The binder covers a surface of a TraR/DksA family transcriptional regulator from Thiocapsa that is formed by two helices and nearby loops, with hydrophobic side chains lying among charged ones. The starting design is a 72-residue minibinder that meets it with its second and third helices. All structures and outcomes here are model predictions, and experiments might show otherwise.

Target sequence: MTSDPRTYGERLQSELDALIIDIAESNDAGGTVELDQTRVGRLSRMDAMQQQAMAKNTHERYGIRRRQIEAALARIEAGTFGLCCLCREPLDSERLDSDPAVVFCADCAEAREQERGQR

Starting design: NIIEEKIKEVEKLLEKNAESSSFFRRLYQIFKKIVARYNRRKKKGKPTKKLEAEIKAFSSIVEIFAAEMDLQ

Folding the sequences together gives this model.
Amino acid sequence: MTSDPRTYGERLQSELDALIIDIAESNDAGGTVELDQTRVGRLSRMDAMQQQAMAKNTHERYGIRRRQIEAALARIEAGTFGLCCLCREPLDSERLDSDPAVVFCADCAEAREQERGQR
Amino acid sequence: NIIEEKIKEVEKLLEKNAESSSFFRRLYQIFKKIVARYNRRKKKGKPTKKLEAEIKAFSSIVEIFAAEMDLQ
């Protein structure tokens, strides 16, 4: 397993390239599910609305991930990659290996979750 | 000019969320410091590309977490 910072940038760019394709496909799915209530039955309309909601949720998740990756790449360019955005301490290499787009250390991430009232 | 419009957008977003969230208050203080360094270098006529990249990266982080607040 590599810890080379240049390797993190390559992983991020590769994921971004693939994600741009996924986003384009999710836009089509979310944008092409229009209900024709005069031509399909009530049950078929419900299934289409369910699929549209799932496609929109997927599209939103892809959009969030894209922004996370772009932020990580920008941090590499800025020279701040690998530092927690709040406490400015180095991020654990295990966290970066798992997801190079993480921006908070474990402690700051936990504090964020406690403030949101989860748990 | 584009970067300065982004700064204004993000400051509004941070100000909105900082009243109810210490997390966003901490982000806002950090963002203010980054912007102050950008403005100082710009006034001196020195290159600002690295600080602009830092502002863009930080702005994306703020926007991500502000969007999570809206989903609550």

Each trial changes the running best, initially the starting design, and is compared with it.

## Trial 1: position 57

Changing alanine 57 to methionine is expected to hurt. The alanine, on the binder's third helix, rests against target Ala74 and Arg75. The variant has no reliable pose, so crowding by the longer side chain is only an inference.

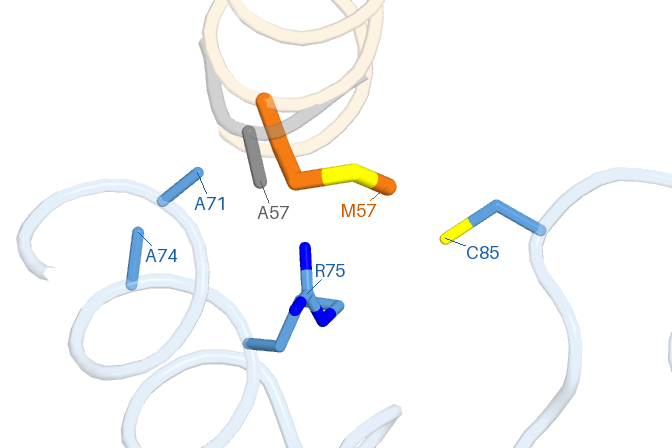
Alanine 57 to methionine near target Ala71, Ala74, Arg75 and Cys85, with the old side chain gray, the new one orange and target residues blue. The close-ups each come from a single predicted structure, whose polar contacts are dashed; a bond that most other predictions lack is treated as absent in the text.

## Trial 2: positions 30 and 68

With isoleucine 30 to asparagine and glutamate 68 to phenylalanine, predicted binding is improved, and the pair is carried forward. On the second helix, Asn30 replaces packing against target Leu86 with hydrogen bonding to the backbone of Cys85 and Leu86, a good use of an amide beside a loop. Phe68 gives up salt bridges to target Arg112 and Arg116 and lies against Ile64 and Arg67 instead. Binder Leu27 also reaches target Phe104. Neither change can be credited alone.

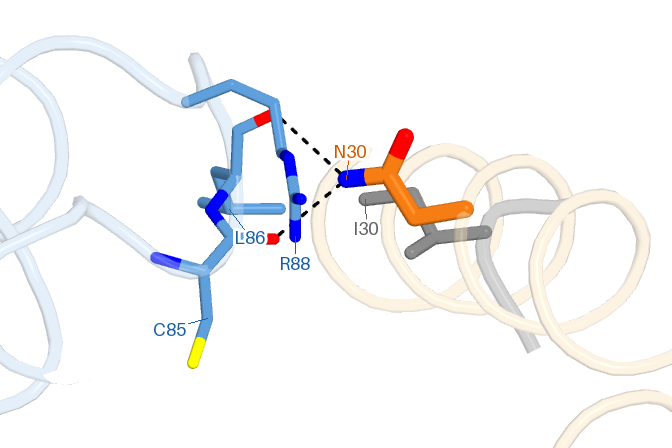
Isoleucine 30 to asparagine, with target Cys85, Leu86 and Arg88.

## Trial 3: position 17

Asparagine 17 to tyrosine ranks worse. Neither side chain at this first-helix position holds a contact with the target. Binder Leu27 loses target Phe104, which suggests an indirect effect of unclear origin.

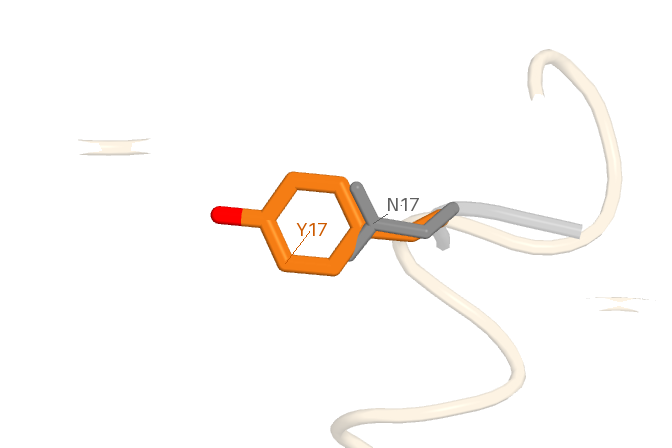
Asparagine 17 to tyrosine, with no target residue near enough to draw.

## Trial 4: positions 50 and 61

Lysine 50 to tyrosine with isoleucine 61 to leucine gives a far poorer predicted binder. On the third helix, Lys50 only grazes target Glu77 and Ala78, while Ile61 sits against Val103. The variant cannot be placed with confidence, and the penalty could come from either change or both.

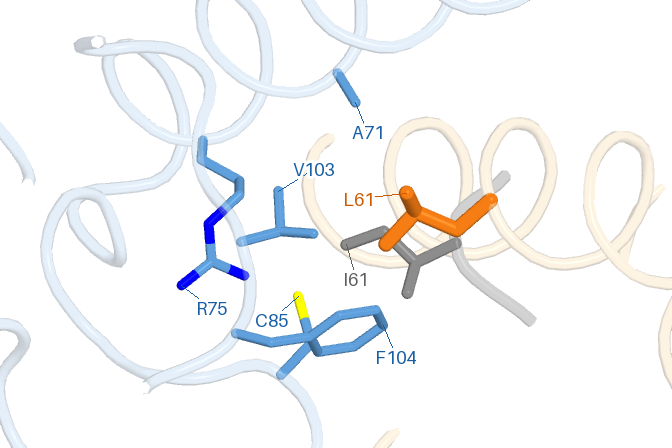
Isoleucine 61 to leucine, with target Ala71, Arg75, Cys85, Val103 and Phe104.

## Trial 5: position 26

Arginine 26 to phenylalanine is strongly disfavored by the calculation. The arginine, on the second helix, lies against target Leu86, and no dependable pose emerges without it. A flexible chain may cover this leucine in a way that a rigid ring cannot.

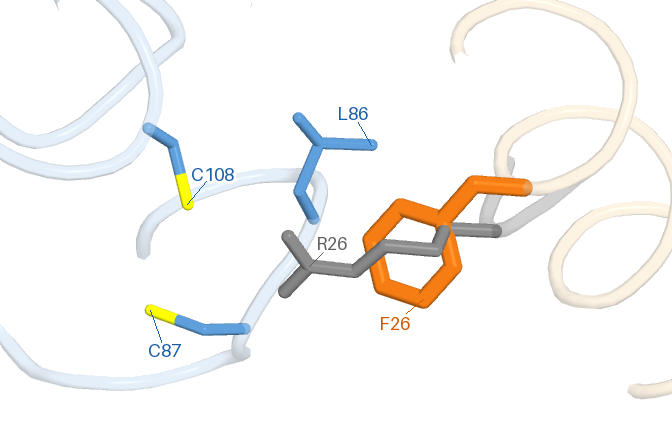
Arginine 26 to phenylalanine, with target Leu86, Cys87 and Cys108.

## Trial 6: position 71

Predicted binding is reduced by leucine 71 to asparagine. Near the binder's C-terminus, the leucine touches target Ile64, whereas the asparagine makes no lasting contact. Binder Leu27 also loses target Phe104. The polar amide is plausibly a poor partner for isoleucine.

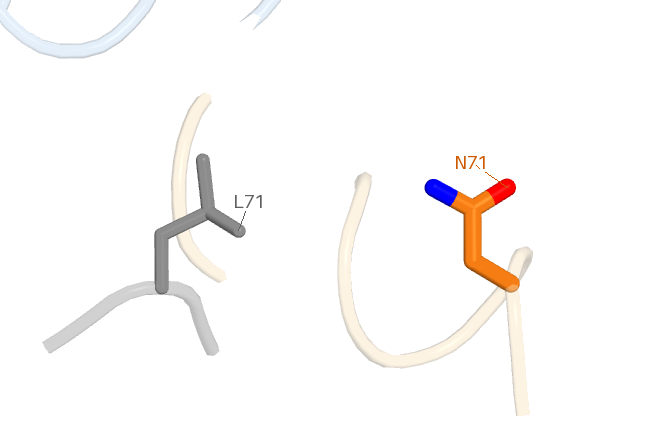
Leucine 71 to asparagine, with the old binder laid onto the new pose and no target residue near enough to draw.

## Trial 7: position 60

Serine 60 to leucine ranks far better and joins the running best. The serine just brushes target Ala71, but the leucine extends from the third helix to Arg67, Glu70 and Ala71. It probably fills vacant space, using the nonpolar stems of the charged residues as a packing surface. Binder Ala57 also gains contact with target Ala71, and binder Phe58 with Cys85.

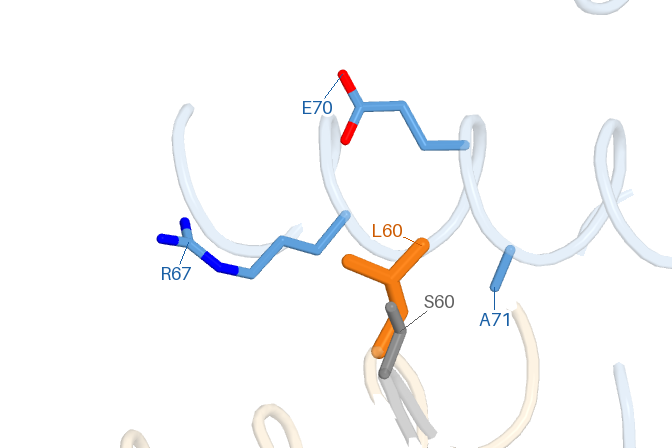
Serine 60 to leucine, with target Arg67, Glu70 and Ala71.

## Trial 8: position 22

Serine 22 to lysine leaves predicted binding essentially unchanged and is not kept. At the start of the second helix, the side-chain hydrogen bond to target Glu115 disappears while the backbone one persists, so the hydroxyl seems dispensable. Binder Glu54 picks up contact with target Ala78.

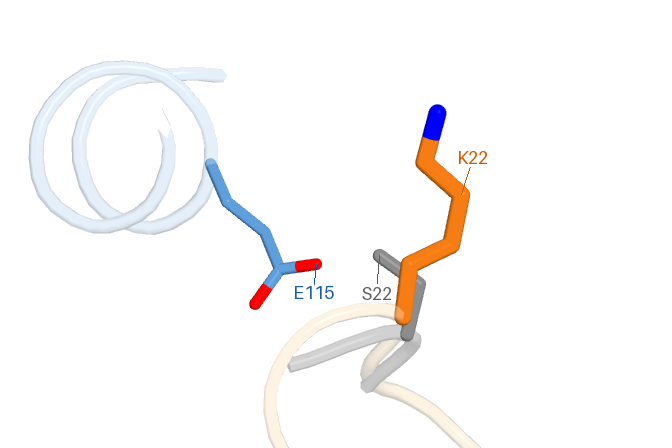
Serine 22 to lysine, with target Glu115.

## Trial 9: position 58

Phenylalanine 58 to tyrosine ranks about the same, so phenylalanine stays. Both rings reach from the third helix to target Cys85, and the added hydroxyl finds no new partner on the target.

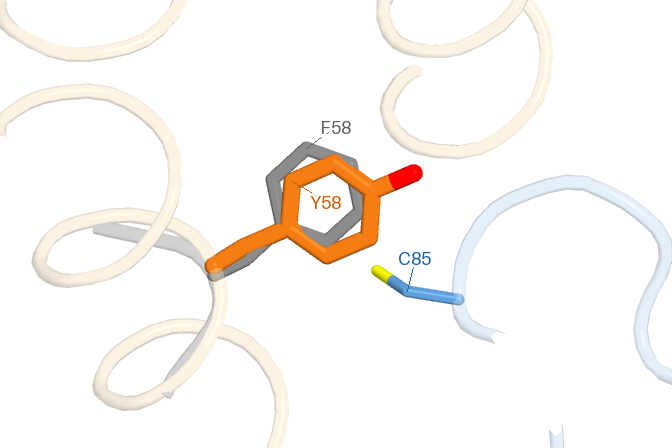
Phenylalanine 58 to tyrosine, with target Cys85.

## Trial 10: positions 57 and 61

Together, alanine 57 to lysine and isoleucine 61 to leucine are expected to hurt greatly. Ala57 fits against target Ala71, Ala74 and Arg75, and Ile61 against Val103 and Phe104. The variant yields no trustworthy pose. Lysine could bring unwelcome bulk and positive charge beside Arg75, but the leucine, shared with trial 4, may also be responsible.

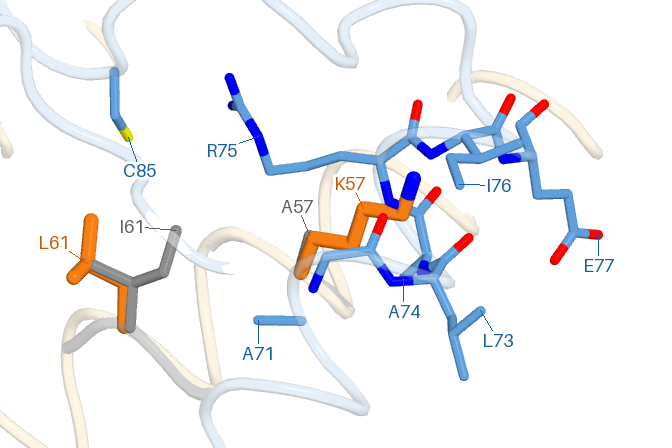
Alanine 57 to lysine and isoleucine 61 to leucine, laid onto the earlier design's pose, with target Ala71 through Glu77 and Cys85.

## Trial 11: positions 69 and 71

Methionine 69 to isoleucine with leucine 71 to methionine makes no appreciable difference to predicted binding, and neither is retained. In the running best, neither of these late third-helix positions now has a steady target contact. Ile69 reaches target Ile64 without evident benefit, and Met71 stays unengaged.

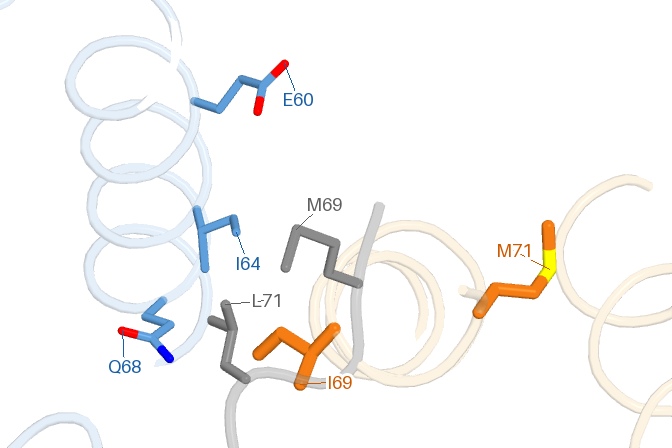
Methionine 69 to isoleucine and leucine 71 to methionine, with target Glu60, Ile64 and Gln68.

## Trial 12: position 50

Lysine 50 to glutamine makes a poorer predicted binder. Where the lysine skims target Glu77 and Ala78, the glutamine packs against Ala78 and hydrogen bonds to its backbone, and binder Ile61 gains target Arg75. However, binder Ala53 loses target Glu77, Ala57 loses Ala71, and Glu54 loses its salt bridge to Arg88. These losses apparently outweigh the gains.

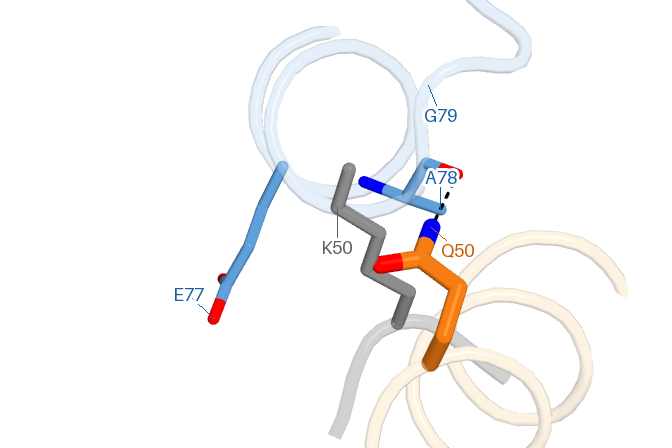
Lysine 50 to glutamine, with target Glu77, Ala78 and Gly79.

## Trial 13: positions 27 and 57

The calculation disfavors leucine 27 to isoleucine combined with alanine 57 to asparagine. On the second helix, Leu27 spans target Cys85, Leu86 and Phe104, while isoleucine retains only Leu86. Asn57 hydrogen bonds to target Arg75 but leaves Ala71 and Ala74. Either loss of packing could matter, despite new contacts from binder Glu54 and Ile61.

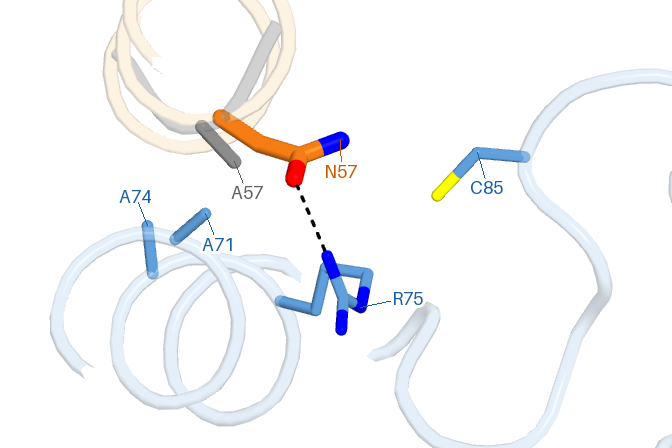
Alanine 57 to asparagine, with target Ala71, Ala74, Arg75 and Cys85.

## Trial 14: position 53

Predicted binding is about the same after alanine 53 to serine, which is not adopted. This small third-helix residue still sits against target Glu77 and Ala78 and adds a hydrogen bond to Glu77. Loss of the salt bridge from binder Glu54 to target Arg88 may offset that gain.

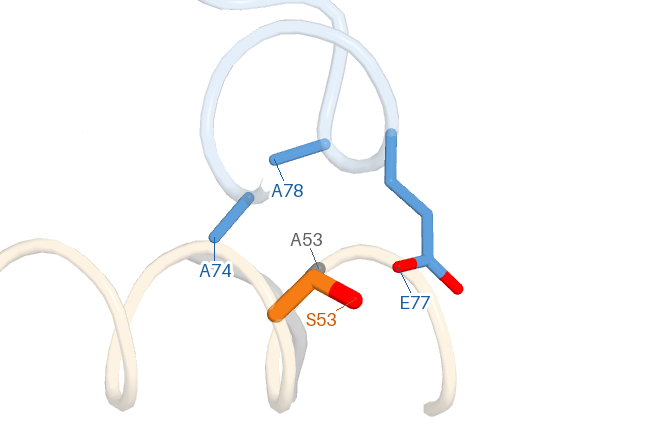
Alanine 53 to serine, with target Ala74, Glu77 and Ala78.

## Trial 15: position 57

Alanine 57 to phenylalanine ranks far worse. The ring keeps target Ala71 and Arg75, leaves Ala74 and reaches Cys85 and Val103. Binder Ile61 gains target Ala71, but Phe58 loses Cys85 and Glu54 loses its salt bridge to Arg88. As with the other larger residues tried here, the likely problem is a lack of room between the helices.

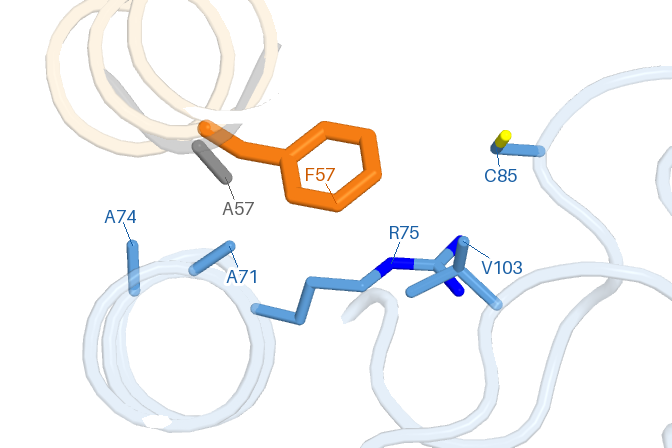
Alanine 57 to phenylalanine, with target Ala71, Ala74, Arg75, Cys85 and Val103.

## Trial 16: position 67

Alanine 67 to isoleucine is expected to help and enters the running best. The alanine has no persistent target contact, whereas the isoleucine reaches target Ile64 and Arg67, probably extending the nonpolar packing along the third helix. Binder Phe24 also gains contact with target Arg112.

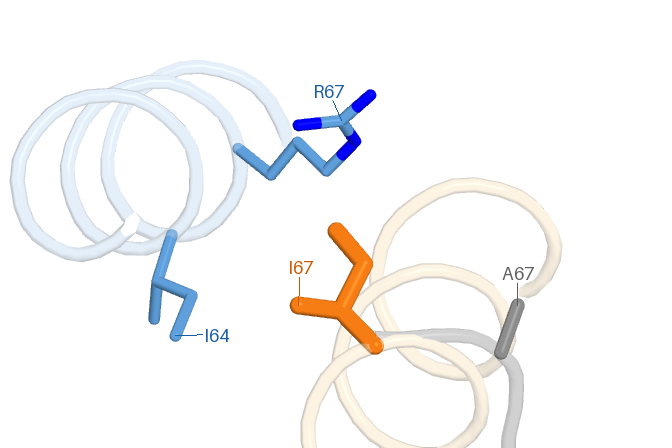
Alanine 67 to isoleucine, with target Ile64 and Arg67.

## Trial 17: position 23

Phenylalanine 23 to serine sharply reduces predicted binding. Early in the second helix, the phenylalanine nestles against target Leu86, Phe104 and Arg112, and its backbone hydrogen bonds to Glu115. Serine keeps only glancing contacts, presumably leaving a gap. Binder Phe24, Lys50 and Glu54 also lose target Arg112, Ala78 and Arg88, respectively, which new contacts from Glu54 and Ala57 do not make up for.

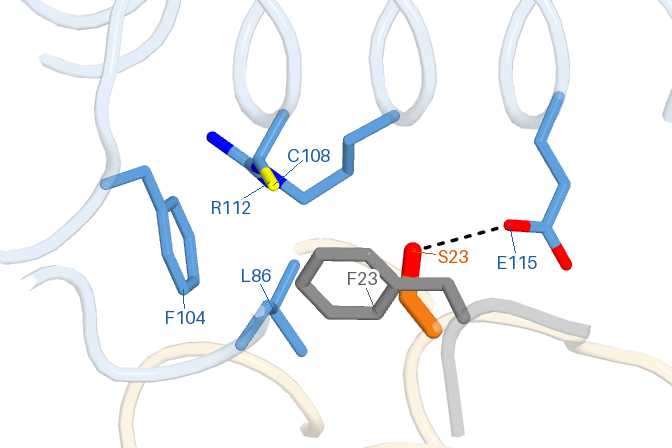
Phenylalanine 23 to serine, with target Leu86, Phe104, Cys108, Arg112 and Glu115.

## What the predictions favor

The best design comes from trial 16 and carries Asn30, Leu60, Ile67 and Phe68. It ranks far better than the start, and its interface is modelled with confidence.

Final design: NIIEEKIKEVEKLLEKNAESSSFFRRLYQNFKKIVARYNRRKKKGKPTKKLEAEIKAFSLIVEIFAIFMDLQ

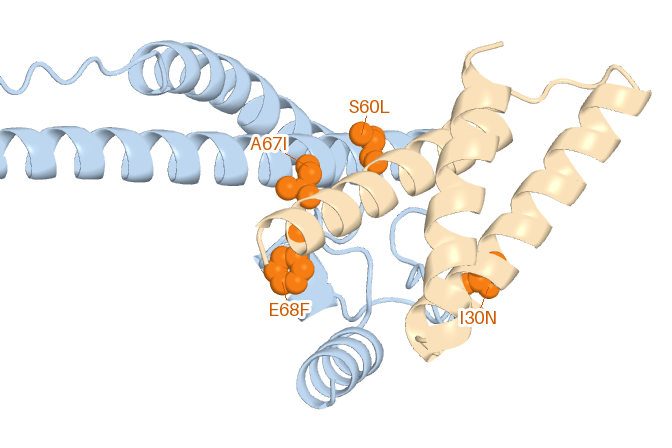
The final complex, with the target pale blue, the binder pale orange and side chains that differ from the start as orange spheres.

On the binder's second helix, the predictions favor a large hydrophobic residue, Phe23, against target Leu86, Phe104 and Arg112, with Arg26 and Leu27 also covering Leu86. Backbone hydrogen bonds from binder positions 22 and 23 hold target Glu115. Binder Asn30 suits the backbone of the target's loop, though it is tested only alongside Phe68, which keeps no steady contact in the final model.

On the third helix, the predictions favor aliphatic bulk at positions 60 and 67, along the target helix that bears Ile64, Arg67 and Ala71, and a small alanine at 57. Binder Ile61 against target Val103 and Lys50 beside Ala78 are best retained, although Ile61 is never changed alone. Conservative changes at binder positions 53 and 58 are tolerated, as is lysine at 22.

The calculation argues against larger residues at binder position 57, serine at 23, phenylalanine at 26, tyrosine at 17 and asparagine at 71. An added hydrogen bond is not enough by itself for a better predicted binder, especially when neighboring contacts are lost.